Designing an antibody against acyl carrier protein

The target is acyl carrier protein from Pseudomonadota: MSAPLGAQEERAWLDAPGVRGMMSRLLVENFDVEPHSLYSQARLDEDLCLDSLELVDFGMMLESQSGIELDVRVLNLAITLGDLADLVEAAQEMHKGGR

The starting antibody Fv, with heavy chain (HC) and light chain (LC) each numbered sequentially: VH: EVQLVQSGGDLVQPGGSLRLSCAVSGFTFRRHSMTWVRQAPGRGLEWVSLIYRSGRSFYADSVKGRFTISRDNSKNTLYLQMNSLRVEDTAVYYCARGGKSLRNRILFNYWGQGTLVTVSS VL: DIQMTQSPSALSASVGDRVTITCQASQDIYSLLNWYQQKPGKAPKLLIYDASKLHTGVPSRFSGGGSGTDFTFTISSLQPEDIATYYCHQLYRSPFTFGQGTKVELK

All structures and binding effects here are predicted by computation, not measured in experiments.

Q: What do HC S54->V and HC F58->K do to the starting design, our first template?

A: Both are in CDR-H2, where S54 rests against target F31 and D32, and F58 grazes target D57. Predicted affinity decreases sharply. The variant cannot be placed reliably on the target, so contacts offer no explanation. The template stays.

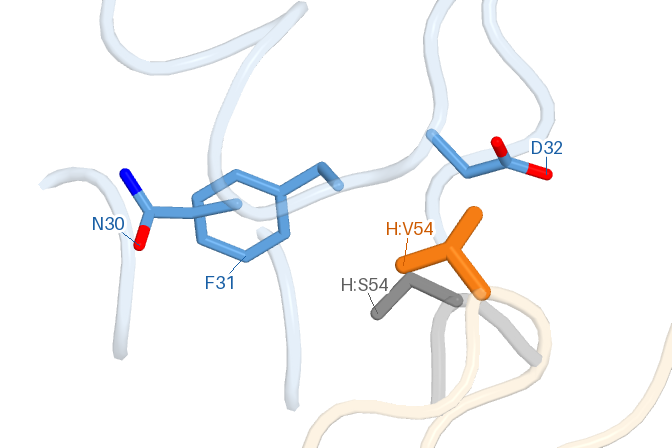
HC S54->V near target N30, F31 and D32, with the old side chain gray, the new one orange and target residues blue. Each close-up shows one of several predicted models, with close polar atoms joined by dashes; the description keeps to bonds found in a majority of the models.

Q: What about HC R56->Y with LC L91->I?

A: R56, in CDR-H2, lies against target N30 and forms a salt bridge with target D57. L91, in CDR-L3, brushes target L53. The pair ranks far lower, and no dependable binding mode emerges. Tyrosine cannot supply the charge that paired with D57, which may account for the drop.

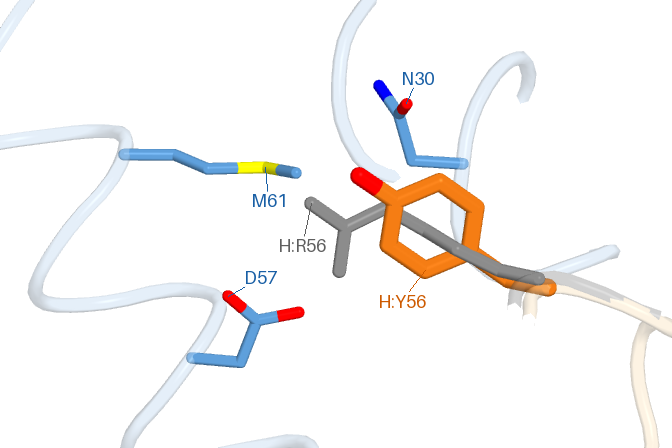
HC R56->Y near target N30, D57 and M61.

Q: And if HC R56->Y comes with LC L91->A?

A: The same contacts are at stake, now with a much smaller LC side chain. This is computed to be strongly unfavorable, again with an uncertain placement. Suspicion falls on the shared loss of R56, although that change is never tested alone.

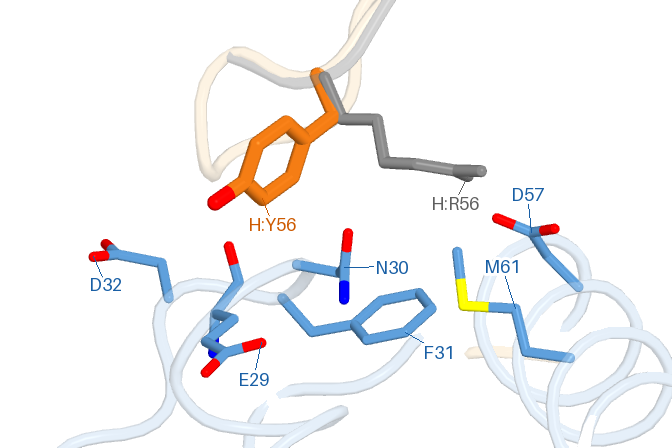
HC R56->Y among target residues including N30, F31 and D57.

Q: How do HC K100->Y and HC F108->K fare in CDR-H3?

A: K100 only skims target D51, and F108 skims target L53. Predicted binding is improved, and this becomes the template. Y100 settles against target S52 and makes backbone hydrogen bonds with it, while K108 has no lasting target contact. HC L50 takes over from HC L107 against target L53, and HC S33 gains a backbone hydrogen bond to target D51. A better seating of the loop around S52 is a plausible cause, but either change could contribute.

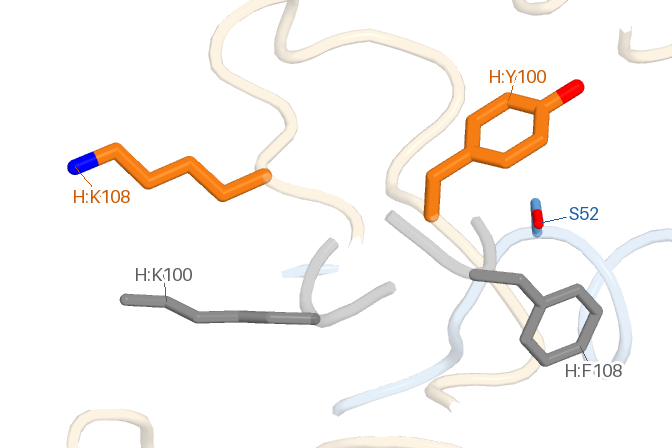
HC K100->Y and HC F108->K, shown with target S52.

Q: What follows from HC S54->Y and HC L102->T?

A: S54 sits against target F31 and D32, and L102, in CDR-H3, now touches target S52. The step is expected to reduce affinity greatly. Y54 contacts and hydrogen-bonds to D32 but leaves F31, while T102 lies against target D45 and D51. HC S33 loses its new backbone bond, and HC Y52 no longer nestles against target D57. Extra bulk at HC 54 or a smaller, polar residue at HC 102 may unsettle these neighbors.

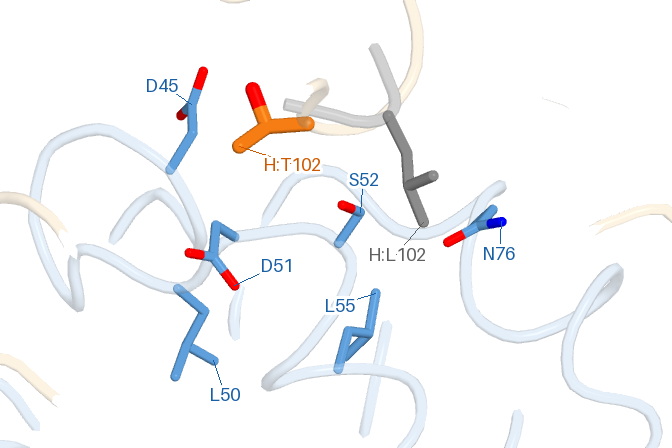
HC L102->T near target D45, D51 and S52.

Q: What happens with HC S33->W and HC L102->V?

A: S33, in CDR-H1, hydrogen-bonds to target D51, and L102 meets target S52. The variant ranks lower. W33 keeps a bond to D51 and reaches target L53 and E54, but V102 merely grazes target C49. The antibody shifts, separating HC L50 from target L53 and HC Y52 from target F31. The large indole may be hard to fit without moving the interface.

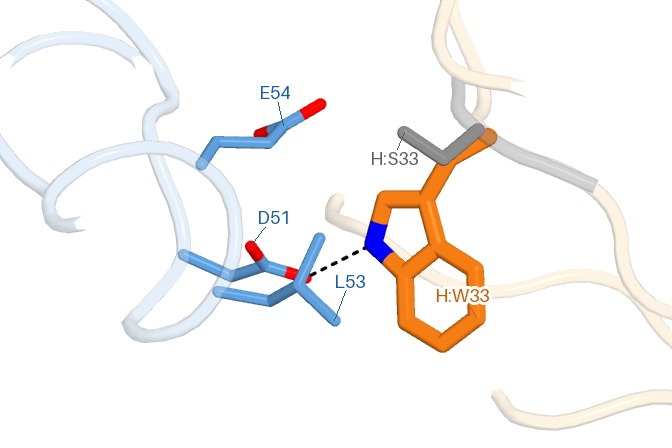
HC S33->W beside target D51, L53 and E54.

Q: Where do HC R53->T and HC G99->N lead?

A: R53, in CDR-H2, hydrogen-bonds to the backbone of target F31, L48 and C49. G99, in CDR-H3, lightly touches target D51, S52 and L53. Predicted binding is essentially unchanged, so the template stays. T53 keeps the bond to C49 and adds bonds to target E54, while N99 leans on L53. The new contacts may offset those lost.

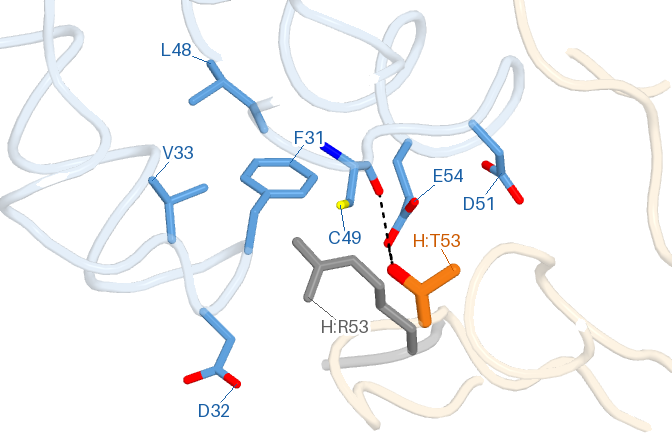
HC R53->T near target F31, L48, C49 and E54.

Q: What is the effect of HC T28->E with HC G98->F?

A: T28, in CDR-H1, has no stable target contact, and G98, in CDR-H3, just reaches target L53. Predicted affinity increases, and both changes enter the template. E28 still makes no lasting contact and F98 still only brushes L53, though LC R93 regains contact with target M60. The contacts do not really explain the gain. Replacing a flexible glycine might steady the loop.

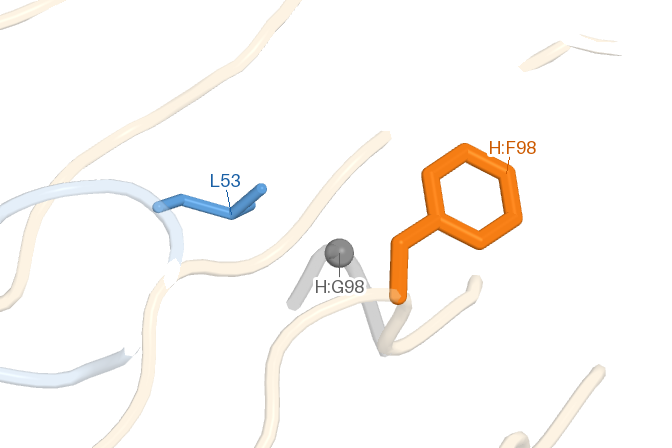
HC G98->F beside target L53.

Q: How does the template respond to HC R56->T and HC Y100->F?

A: R56 contacts target N30 and pairs with target D57. Y100 engages target S52 and, in this template, hydrogen-bonds to target N76. Predicted binding is greatly reduced. T56 hardly reaches N30 and forms no salt bridge. F100 holds on to S52 and touches target V56, but has no hydroxyl to offer N76. Either lost polar interaction could be responsible.

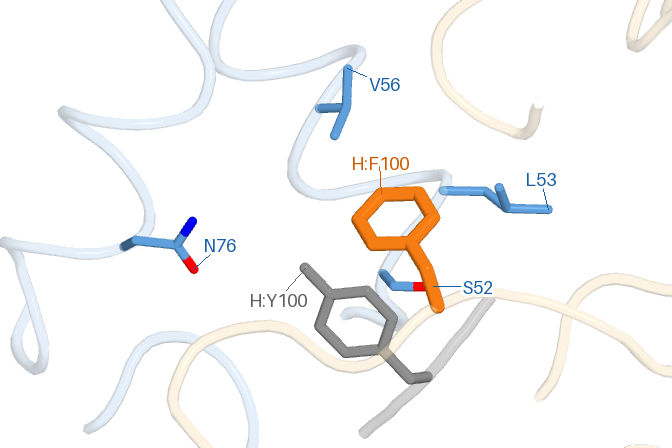
HC Y100->F near target S52, V56 and N76.

Q: What comes of HC S33->I together with LC Y30->N?

A: S33 hydrogen-bonds to target D51, while Y30, in CDR-L1, lies against target D71 and V72. The combination is computed to be highly unfavorable. I33 touches target D51, L53 and E54 without the hydrogen bonds, and N30 on the LC retains only V72. A nonpolar group beside an aspartate and the loss of a broad aromatic surface are both likely costs.

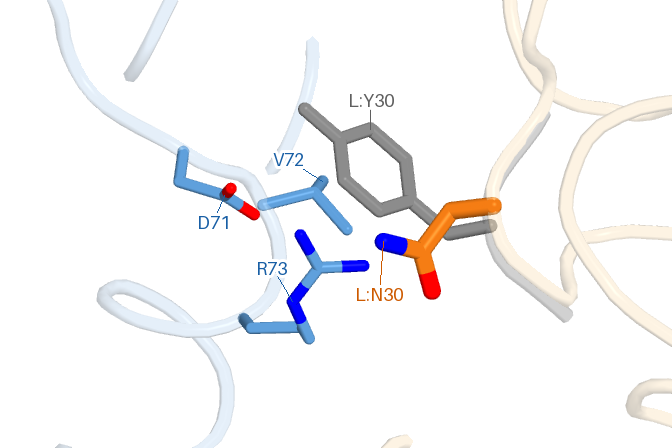
LC Y30->N near target D71, V72 and R73.

Q: What about HC Y52->R and LC Y30->S?

A: Y52, in CDR-H2, fits against target F31, E54 and D57 and hydrogen-bonds to D57. Y30 covers target D71 and V72. This ranks far lower, with no trustworthy arrangement of the complex. Although arginine might seem suited to acidic neighbors, it may be a poor substitute for a ring that also meets F31. The loss of Y30 could matter too.

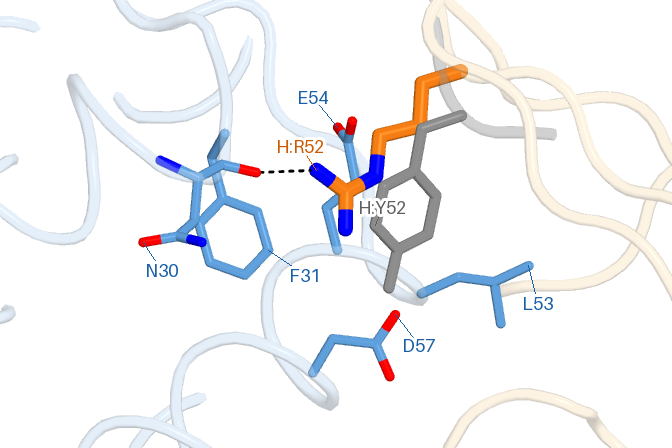
HC Y52->R near target F31, E54 and D57.

Q: And HC Y52->R paired with HC S33->R?

A: These replace the tyrosine at target F31, E54 and D57 and the serine bonded to target D51. Predicted affinity decreases. The antibody adopts a different pose, with R33 hydrogen-bonding to target D32, and R52 forming a salt bridge with target E34 and contacting target L48 and C49. The arginines find acidic partners, but apparently these do not make up for the original fit.

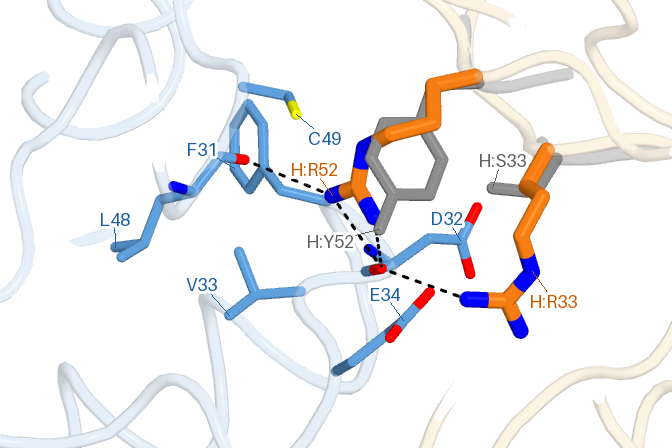
HC Y52->R and HC S33->R near target D32, E34, L48 and C49.

Q: What do LC S31->N and LC Y92->F do?

A: S31, in CDR-L1, grazes target R73, and Y92, in CDR-L3, rests on target V56, M60 and V72. The variant ranks about level with the template and is not carried forward. LC N31 makes fuller contact with R73, while F92 keeps V56 and M60 but loses V72. On this nonpolar patch, the ring probably matters more than its hydroxyl.

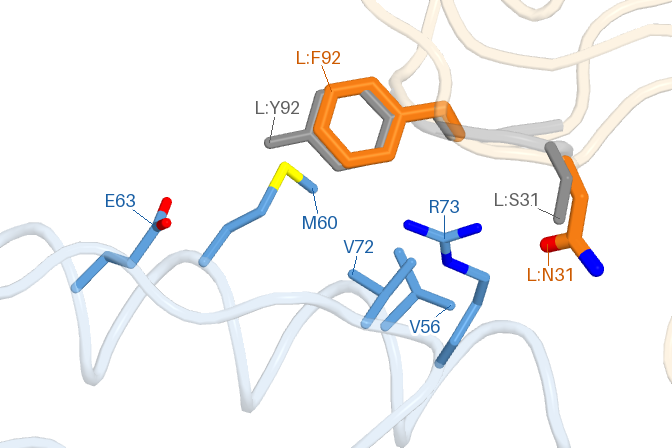
LC Y92->F and LC S31->N near target V56, M60, V72 and R73.

Q: How do HC Y52->L and HC R53->M turn out?

A: Y52 contacts target F31, E54 and D57, and R53 hydrogen-bonds to the backbone of target F31 and C49. The step is expected to reduce affinity substantially, and the complex cannot be modelled with confidence. Neither new side chain can donate a hydrogen bond, which probably suits this polar surface poorly.

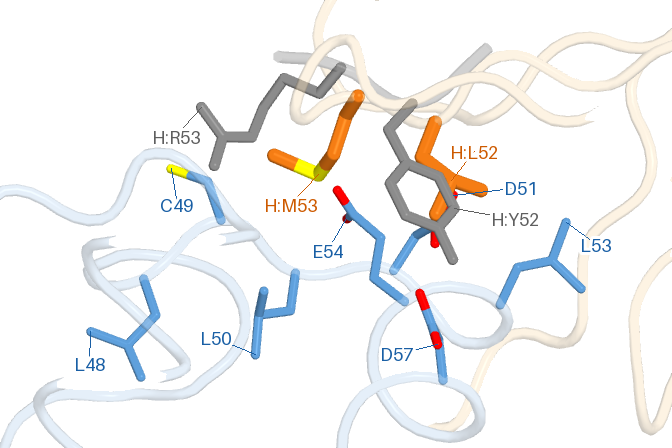
HC R53->M and HC Y52->L near target C49, E54 and D57.

Q: What happens with HC H32->R and LC L91->V?

A: H32, in CDR-H1, has only a glancing contact with target D51, and L91 now sits against target L53. The pair is computed to be favorable and becomes the template. R32 forms a salt bridge with target D45, while V91 eases away from L53. HC S101 also bonds to D45, and HC R53 gains a salt bridge with target D32. Better charge pairing is a likely reason, though the valine's share is unknown.

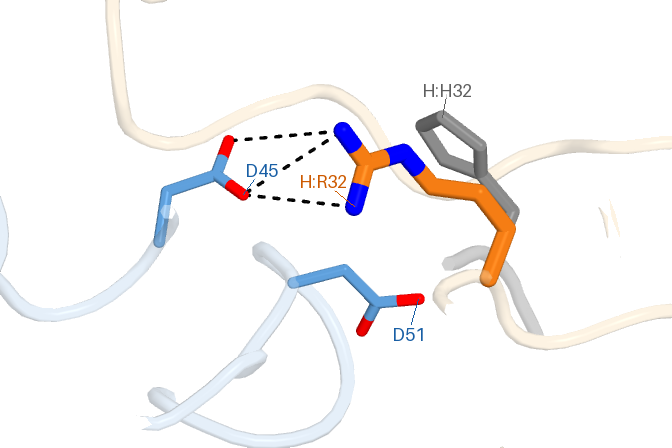
HC H32->R near target D45 and D51.

Q: What is the result of HC F98->I and HC L102->Q?

A: F98 brushes target L53. L102 is by now tucked among target L44, L50, D51, S52 and L55, with a backbone hydrogen bond to target D45. Predicted binding is reduced. I98 makes closer contact with L53, but Q102 only skims target L55 and N76. HC R31 and R32 lose their bonds to D45, and HC R53 loses its bond to target C49. Polar glutamine probably fits badly among the leucines, loosening the surrounding network.

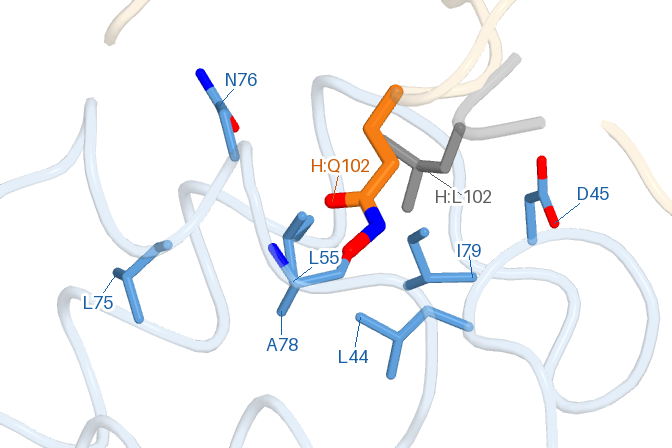
HC L102->Q near target L44, D45, L55 and N76.

The best design overall carries HC T28->E, H32->R, G98->F, K100->Y and F108->K, plus LC L91->V. It ranks far higher than the start, and its interface is predicted with confidence.

Its sequence is: VH: EVQLVQSGGDLVQPGGSLRLSCAVSGFEFRRRSMTWVRQAPGRGLEWVSLIYRSGRSFYADSVKGRFTISRDNSKNTLYLQMNSLRVEDTAVYYCARFGYSLRNRILKNYWGQGTLVTVSS VL: DIQMTQSPSALSASVGDRVTITCQASQDIYSLLNWYQQKPGKAPKLLIYDASKLHTGVPSRFSGGGSGTDFTFTISSLQPEDIATYYCHQVYRSPFTFGQGTKVELK

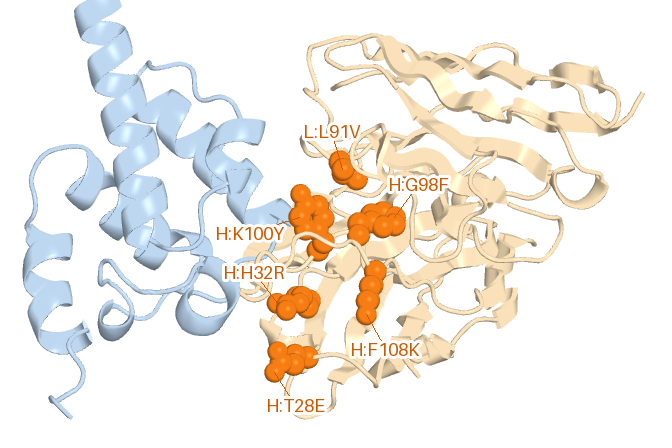
The final complex, with the target pale blue, the antibody pale orange and side chains that differ from the start as orange spheres.

So what does this target want? Every step combines changes, so preferences at single positions are inferences. The predictions favor positive charges placed to meet particular acidic residues: HC R32 at target D45, HC R56 at target D57, HC R103 at target E46, and HC R53 at target D32, though a variant with threonine at HC 53 ranks about level. They also favor a small hydrogen-bonding serine at HC 33 for target D51, tyrosine at HC 52 for target F31, E54 and D57, and tyrosine at HC 100 for target S52 and N76.

For close packing, the predictions favor leucine at HC 102 among target L44, L50 and L55, serine at HC 54 beside target F31, tyrosine at LC 30 over target D71 and V72, and an aromatic ring at LC 92 against target V56 and M60. They argue against enlarging HC S33 or S54, removing the charge of HC R56, shrinking LC Y30, or making HC L102 smaller or polar. Adding arginine indiscriminately is also best avoided, since both variants with it in place of HC Y52 rank lower.